Target: Phage-Barnase-EndoU-ColicinE5/D-RelE like nuclease 2 domain-containing protein, from bacteria.

Target sequence: MDTVISVDGVPIRLTEERWFHIVENLDDMAGHYDDVLETVADPDLVLPGYRGSLIAVRNYGRKRYLFAIYRQVSCDDGFVITAYFDSKINRKRAIWKKT

Starting nanobody, numbered sequentially along the chain: DVQLQASGGGSVQAGGSLRLSCVASQNGFIPVMAGWYRQVPGSQRERVALIFVYGTFYAGSVEGRFTISRDNAKNSIYLQMNNLKPEDSAVYYCRALDDDDYWGQGTQVTVSS

The predicted pose of the binder on its target:
Amino acid sequence: MDTVISVDGVPIRLTEERWFHIVENLDDMAGHYDDVLETVADPDLVLPGYRGSLIAVRNYGRKRYLFAIYRQVSCDDGFVITAYFDSKINRKRAIWKKT
Amino acid sequence: DVQLQASGGGSVQAGGSLRLSCVASQNGFIPVMAGWYRQVPGSQRERVALIFVYGTFYAGSVEGRFTISRDNAKNSIYLQMNNLKPEDSAVYYCRALDDDDYWGQGTQVTVSS
């Protein structure tokens, strides 16, 4: 299990169970464990998700944007729910952007 | 604790259509990811379709024929299955992923030639 700090200063855990589910559901995520951590820690932008979840988005080139979905449970704890690649991004919904 | 109830399976001729429904027991349950999987006896369960906040994914064998959708107000996800083929025959399971991982019971789909 590894932990990174979100743009809000909250520690976010990526557990082995969550990583297994991500790869099980989405084959193209295999080999991108560190990319998920990097995306949460240093995104290009953050979008709102469902029920207060957050979506960190980072450009990995060739129209591959990594979307890491996470939940901040408190100011001291959070976790990655899932992640995926997509070629489309809705920048106008961003609630945080890297300057 | 959330329970998922899958329905809408049945028998249909090749070329026909079915619509599967999956209803969550808890109002306001809006999972980050939801989807449909299928399994034939003796095989591994395979991914059919997934829906995320901003995207969808389909298995290559069903792309263009199946459409996943969700209605968050009804705590439901759907799979519209068109132009069904005998190889689509399976038990179909719905899944919802949020803080926890939930599976529904299966619904049988049988496609005759």
């Amino acid at each position: 299990m590894d932990t990174v700090i979100s743009v809000d200063g909250v520690p976010i855990r990526l557990t082995e169970e969550r990583w297994f589910h991500i790869v099980e559901n989405l084959d193209d995520m295999a080999g991108h464990y560190d990319d998920v951590l990097e995306t949460v820690a240093d995104p290009d932008l953050v979008l709102p998700g469902y029920r207060g979840s957050l979506i960190a988005v980072r450009n990995y080139g060739r129209k591959r944007y990594l979307f890491a979905i996470y939940r901040q449970v408190s100011c001291d704890d959070g976790f990655v729910i899932t992640a995926y690649f997509d070629s489309k991004i809705n920048r106008k919904r961003a609630i945080w952007k890297k300057t | 604790d959330v329970q998922l109830q899958a329905s809408g399976g049945g028998s249909v001729q090749a070329g026909g259509s079915l619509r599967l429904s999956c209803v969550a027991s808890q109002n306001g349950f809006i999972p980050v990811m939801a989807g449909w999987y299928r399994q034939v006896p003796g095989s591994q369960r395979e991914r059919v379709a997934l829906i995320f906040v901003y995207g969808t994914f389909y298995a290559g064998s069903v792309e263009g024929r199946f459409t996943i959708s969700r209605d968050n107000a009804k705590n439901s996800i759907y799979l519209q299955m068109n132009n069904l083929k005998p190889e689509d025959s399976a038990v179909y399971y719905c899944r919802a992923l949020d803080d926890d991982d939930y599976w529904g019971q299966g619904t049988q789909v049988t496609v005759s030639s």

All structures and binding outcomes here are computed predictions, not measurements.

## Design 1

Is predicted binding impaired by the nanobody changes p.Phe52Gly and p.Asp98Asn together?

Result: Yes, severely, by prediction. The starting sequence remains the template, the best design so far. In it, Phe52 (CDR2) rests against target Tyr84, while Asp98 (CDR3) forms a salt bridge with target Arg71 and a backbone hydrogen bond to target Arg18. The variant has no reliable modelled pose. Losing the ring, the charge or both could be responsible.

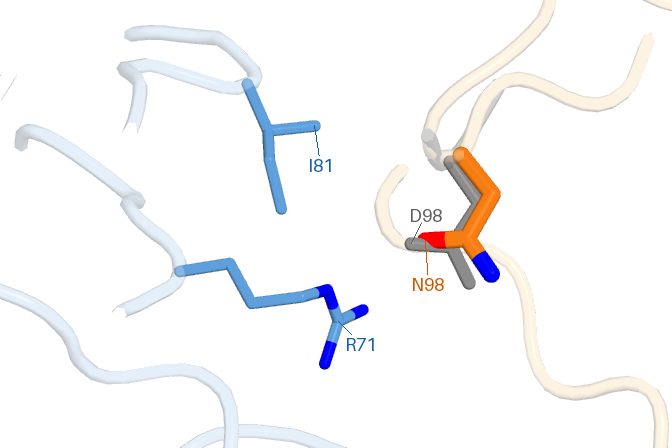
p.Asp98Asn near target Arg71 and Ile81, laid onto the template's pose, with the old side chain gray, the new one orange and target residues blue. These views use one predicted model apiece and draw its polar contacts as dashes; the text counts only contacts that most of the models share.

## Design 2

What's the verdict on p.Val32Trp?

Result: Unfavourable, with much weaker predicted binding, so the template stands. Val32 in CDR1 fits against target Ile69 and Ile81. With tryptophan, the binder cannot be placed with confidence, probably because the large ring has no room there.

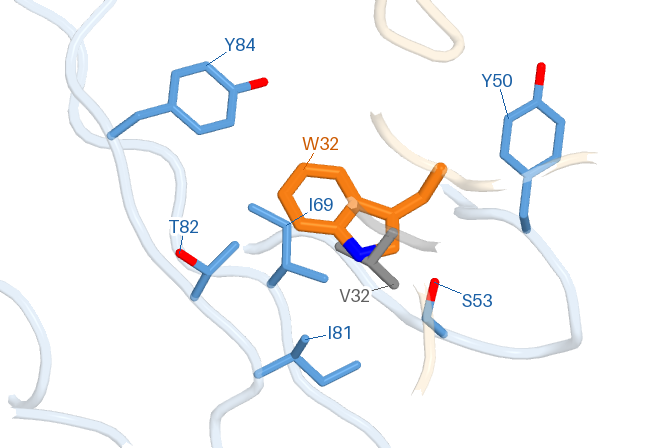
p.Val32Trp with target Ile69, Ile81 and nearby residues.

## Design 3

Would the variant with p.Ile30Glu and p.Val53Glu be expected to bind less well than the template?

Result: No; better binding is expected, and this becomes the template. Glu30 in CDR1 touches target Tyr50, as isoleucine did. In CDR2, Val53 lay against target Tyr50 and Ile55; Glu53 keeps the Tyr50 contact, hydrogen-bonds to its backbone and forms a salt bridge with target Arg93. Binder Tyr54 also gains contact with target Asn90. The polar bonds may help, but neither change can be credited alone.

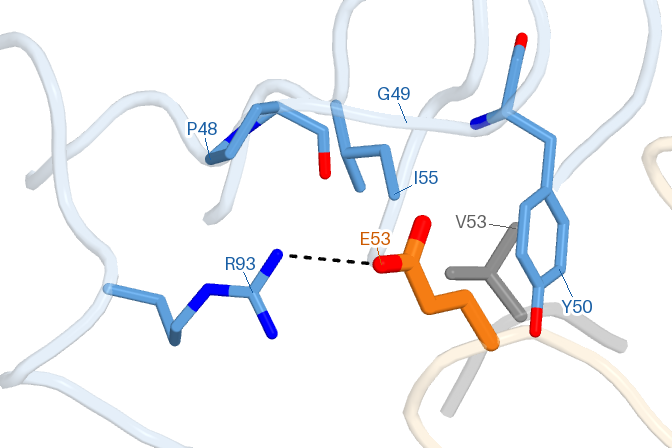
p.Val53Glu with target Tyr50, Ile55 and Arg93.

## Design 4

Is predicted binding impaired by p.Tyr54Phe combined with p.Asp99Val?

Result: Yes, predicted binding is far weaker, and both changes are dropped. In the template, Tyr54 (CDR2) lies against target Leu47, Ile55, Asn90 and Arg93, hydrogen-bonding to Arg93 and the Pro48 backbone. Asp99 (CDR3) forms a salt bridge with target Arg71, touches Phe79 and bonds through its backbone to Arg18. No dependable pose emerges, plausibly because two separate anchors lose their polar groups.

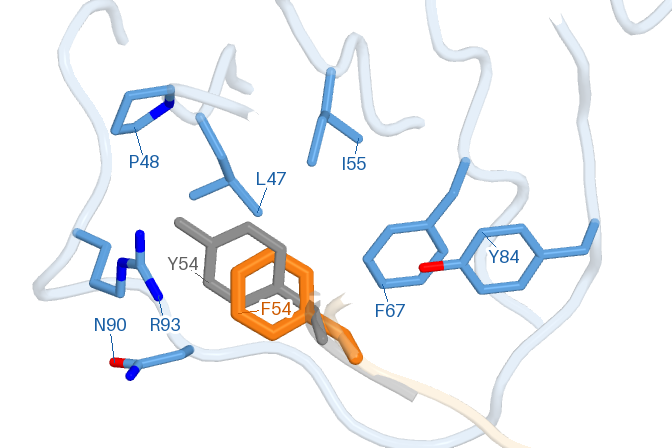
p.Tyr54Phe with target Leu47, Pro48, Ile55 and Arg93.

## Design 5

What's the verdict on p.Tyr54Phe alone?

Result: Unfavourable, with weaker predicted binding; Tyr54 stays. Phenylalanine still meets target Leu47, Ile55 and Arg93, but loses both hydrogen bonds and the Asn90 contact, so the hydroxyl appears to matter. The milder decline suggests that p.Asp99Val added to the damage in design 4.

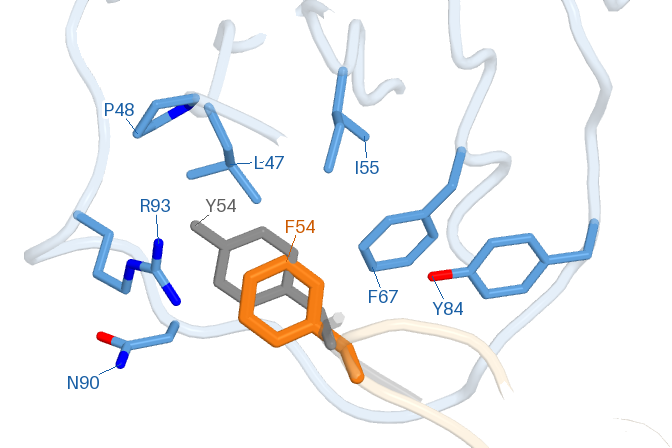
p.Tyr54Phe with target Pro48, Asn90 and Arg93.

## Design 6

Would the p.Val32Thr variant be expected to bind less well than the template?

Result: No, comparable binding is expected, and valine is kept. Threonine has nearly the same shape and preserves the contacts with target Ile69 and Ile81. Given the tryptophan result, size seems to matter more here than a little polarity.

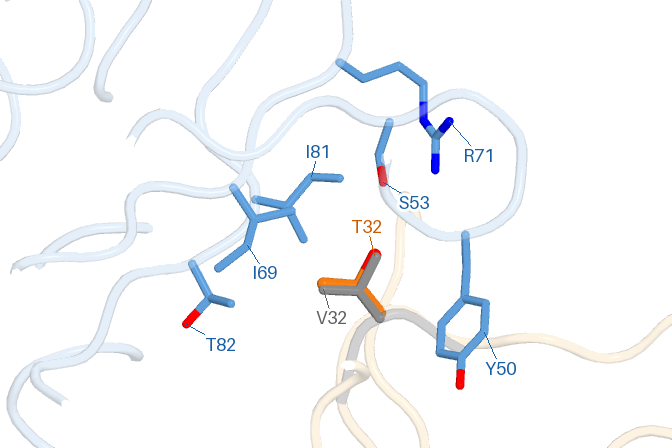
p.Val32Thr with target Ile69 and Ile81.

## Design 7

Is predicted binding impaired by p.Glu30Ser?

Result: No, it's predicted to be preserved, and the template keeps Glu30. Serine touches target Tyr50, as glutamate does, and also Arg51. A negative charge therefore seems dispensable at this position.

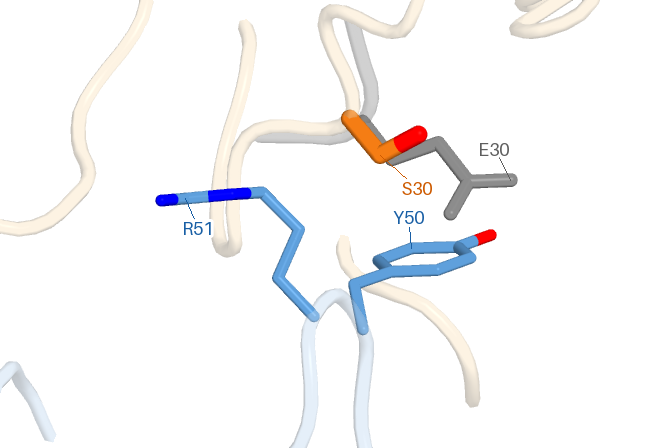
p.Glu30Ser with target Tyr50 and Arg51.

## Design 8

What's the verdict on p.Glu30Ile with p.Glu53Ile?

Result: Unfavourable, with much weaker predicted binding, so both glutamates stay. Ile30 keeps contact with target Tyr50 and adds Arg51. Ile53 sits against target Gly49 and Tyr50, giving up the hydrogen bond to the Tyr50 backbone and the Arg93 salt bridge. Binder Tyr54 also loses target Asn90. Two hydrophobic side chains may suit this partly polar patch poorly, though their separate effects are unresolved.

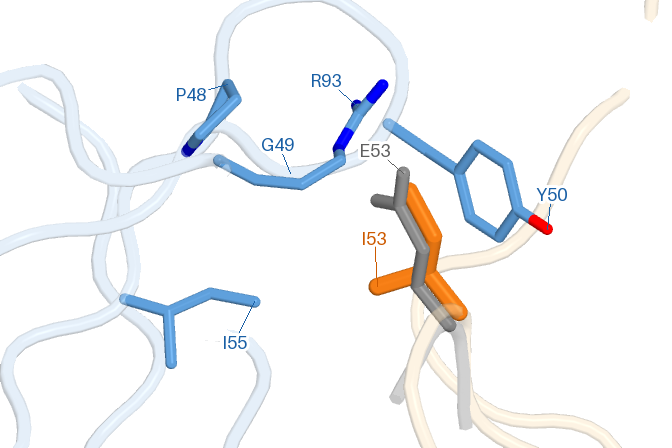
p.Glu53Ile with target Gly49, Tyr50 and Arg93.

## Design 9

Would the p.Met33Glu variant be expected to bind less well than the template?

Result: No; much better binding is expected, and it becomes the template. Met33 in CDR1 has no persistent target contact, whereas Glu33 lies against target His21 and hydrogen-bonds to both His21 and Thr82. Around it, binder Arg95 switches its hydrogen bond from target Asn25 to His21, binder Leu97 meets His21, and binder Phe57 reaches target Leu26. The carboxylate apparently supplies polar partners that methionine cannot, organizing the interface around the histidine.

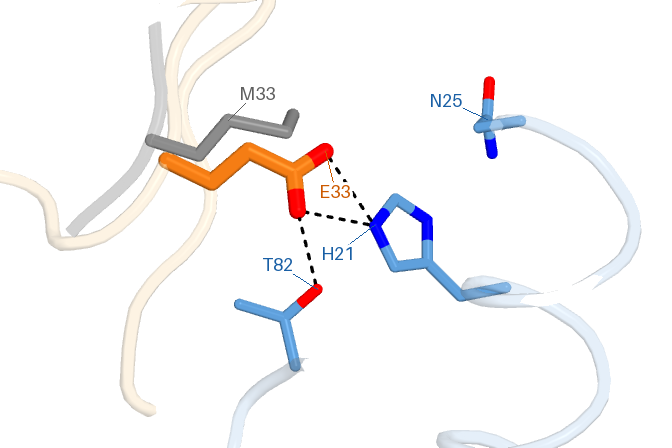
p.Met33Glu with target His21, Asn25 and Thr82.

## Design 10

Is predicted binding impaired by p.Glu30Tyr together with p.Asp98Tyr?

Result: Yes, heavily, in the prediction; neither is retained. Tyr30 touches target Tyr50 and Arg51, as Glu30 now does. Tyr98 merely rests on target Arg51, losing aspartate's salt bridges to Arg51 and Arg71 and its backbone bond to Arg18. Binder Glu33 also loses target His21, and binder Tyr37 no longer lies against target Asn25. New contacts elsewhere, including a hydrogen bond from binder Asn72 to target Tyr50, apparently fail to compensate.

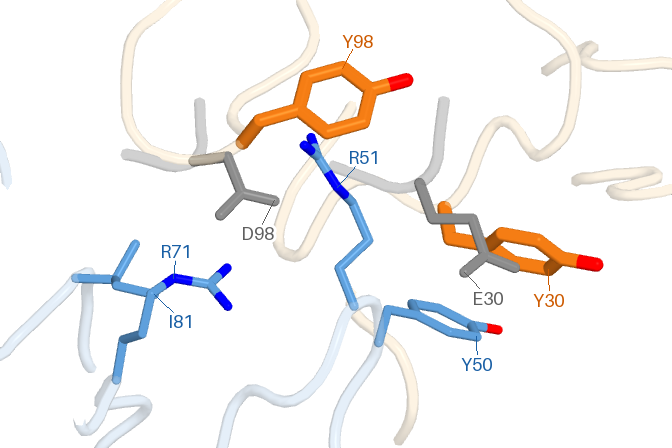
p.Glu30Tyr and p.Asp98Tyr with target Tyr50, Arg51 and Arg71.

## Design 11

What's the verdict on p.Gly55Ala?

Result: Favourable: predicted binding improves, making this the template. Gly55 in CDR2 only grazes target Tyr84 and Asp86, while alanine settles against Tyr84. Its methyl group probably fills a small gap beside the ring and may also steady the loop.

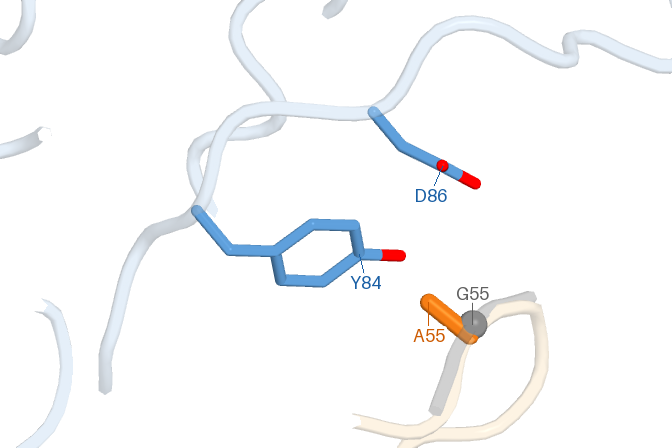
p.Gly55Ala with target Tyr84 and Asp86.

## Design 12

Would the p.Leu97Glu variant be expected to bind less well than the template?

Result: Yes, weaker binding is expected, so Leu97 stays. This CDR3 residue trades contact with target His21 for a salt bridge to target Arg18. However, binder Asp98 and Asp99 lose their backbone bonds to Arg18, and binder Arg95 comes close to that like charge. These costs seem to outweigh the bridge and the new contacts of binder Glu33 and Leu50 with target Asn25.

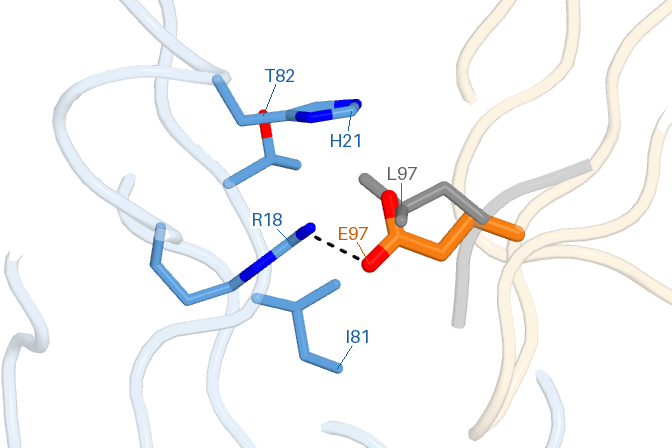
p.Leu97Glu with target Arg18 and His21.

## Design 13

Is predicted binding impaired by p.Pro31Ala?

Result: No, it's expected to hold, and the template is unchanged. Pro31 in CDR1 only brushes target Tyr50, and alanine is similarly peripheral to Tyr50 and Arg51. Binder Asn72 gains a hydrogen bond to target Tyr50, and close contact with target Arg51 passes from binder Glu30 to Asp98. Proline's rigidity appears unnecessary.

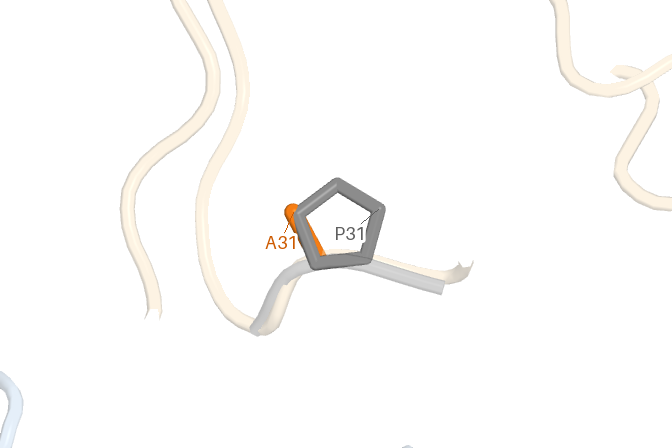
p.Pro31Ala, with no target residue near enough to draw.

## Design 14

What's the verdict on p.Asp98Tyr alone?

Result: Unfavourable, with weaker predicted binding; Asp98 stays. Tyrosine again rests on target Arg51, forfeiting both salt bridges and the backbone bond to Arg18. Binder Phe52 gains target Ile69, and binder Leu97 gains target Ile81 and Thr82, but this packing seems a poor substitute for an acid between two arginines.

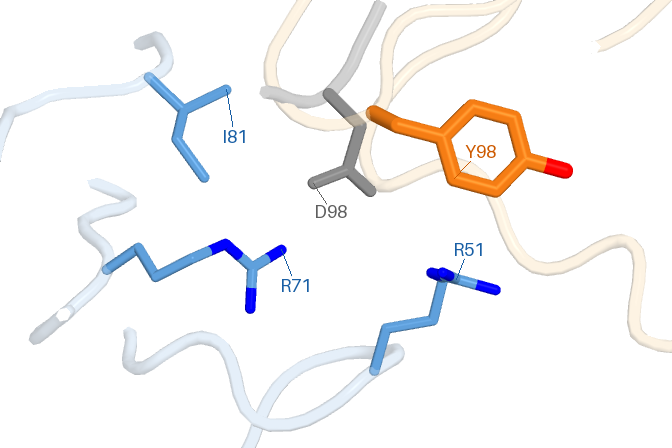
p.Asp98Tyr with target Arg51, Arg71 and Ile81.

## Design 15

Would the p.Arg95Ser variant be expected to bind less well than the template?

Result: No, comparable binding is expected, and Arg95 is kept. Serine at this CDR3 position loses the hydrogen bond to target His21 and makes no lasting contact. Binder Leu97 picks up target Ile81, while binder Glu53 loses its bond to the target Tyr50 backbone. Both lost bonds appear expendable here.

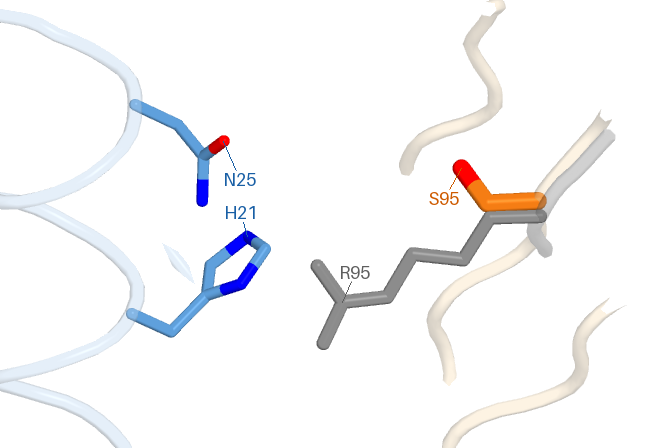
p.Arg95Ser with target His21 and Asn25.

## Design 16

Is predicted binding impaired by p.Glu53Ile alone?

Result: No, it's preserved in the prediction, and the template stands. Isoleucine lies against target Gly49 and Tyr50 without glutamate's hydrogen bond. In this template Glu53 already lacks the Arg93 salt bridge, so it may have less to lose. The large decline in design 8 could reflect Ile30, the combination or the earlier template; the contacts do not settle which.

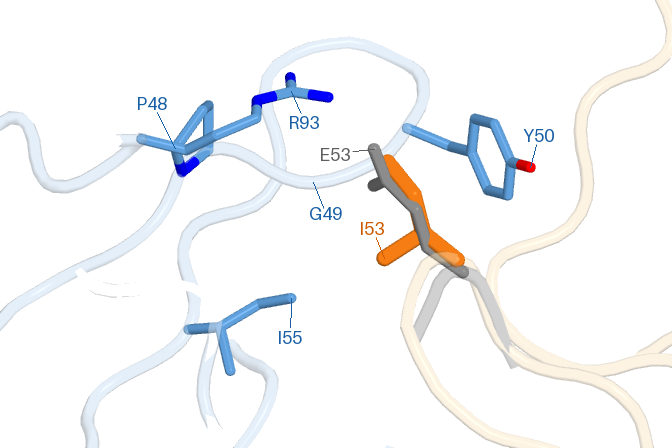
p.Glu53Ile with target Gly49, Tyr50 and Arg93.

## What the target wants

The best overall is design 11, carrying p.Ile30Glu, p.Met33Glu, p.Val53Glu and p.Gly55Ala. It has a confidently modelled interface and is predicted to bind far better than the starting nanobody.

Final sequence: DVQLQASGGGSVQAGGSLRLSCVASQNGFEPVEAGWYRQVPGSQRERVALIFEYATFYAGSVEGRFTISRDNAKNSIYLQMNNLKPEDSAVYYCRALDDDDYWGQGTQVTVSS

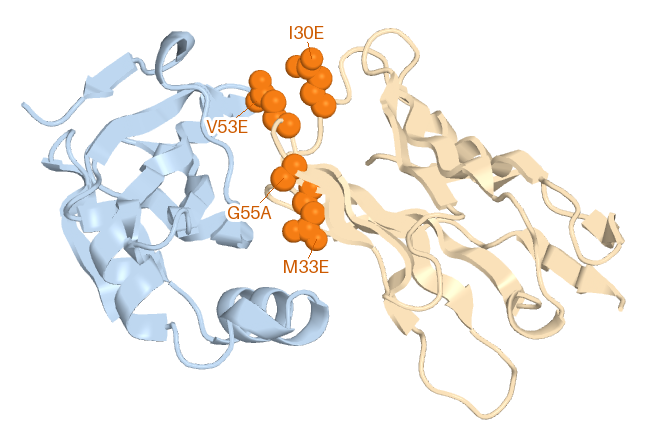
The final complex, with the target pale blue, the binder pale orange and side chains differing from the start as orange spheres.

The predictions favour glutamate at binder position 33, bonding to target His21 and Thr82, and aspartate at 98, facing target Arg51 and Arg71. Asp99 beside target Arg71 and Phe52 against target Tyr84 also look worth keeping, though each is changed only as part of a pair.

They also favour tyrosine at binder position 54, with its hydroxyl available to the target Pro48 backbone, and leucine at 97 against target His21. Small side chains suit two snug sites: valine or threonine at 32 against target Ile69 and Ile81, and alanine at 55 against target Tyr84. Binder positions 30, 31, 53 and 95 each tolerate the single substitution tried.

The predictions argue against bulk at 32, removing the hydroxyl at 54, an aromatic ring at 98 and isoleucine at both 30 and 53. They also disfavour glutamate at 97, where a new salt bridge comes at the expense of the CDR3 backbone's bonds to target Arg18.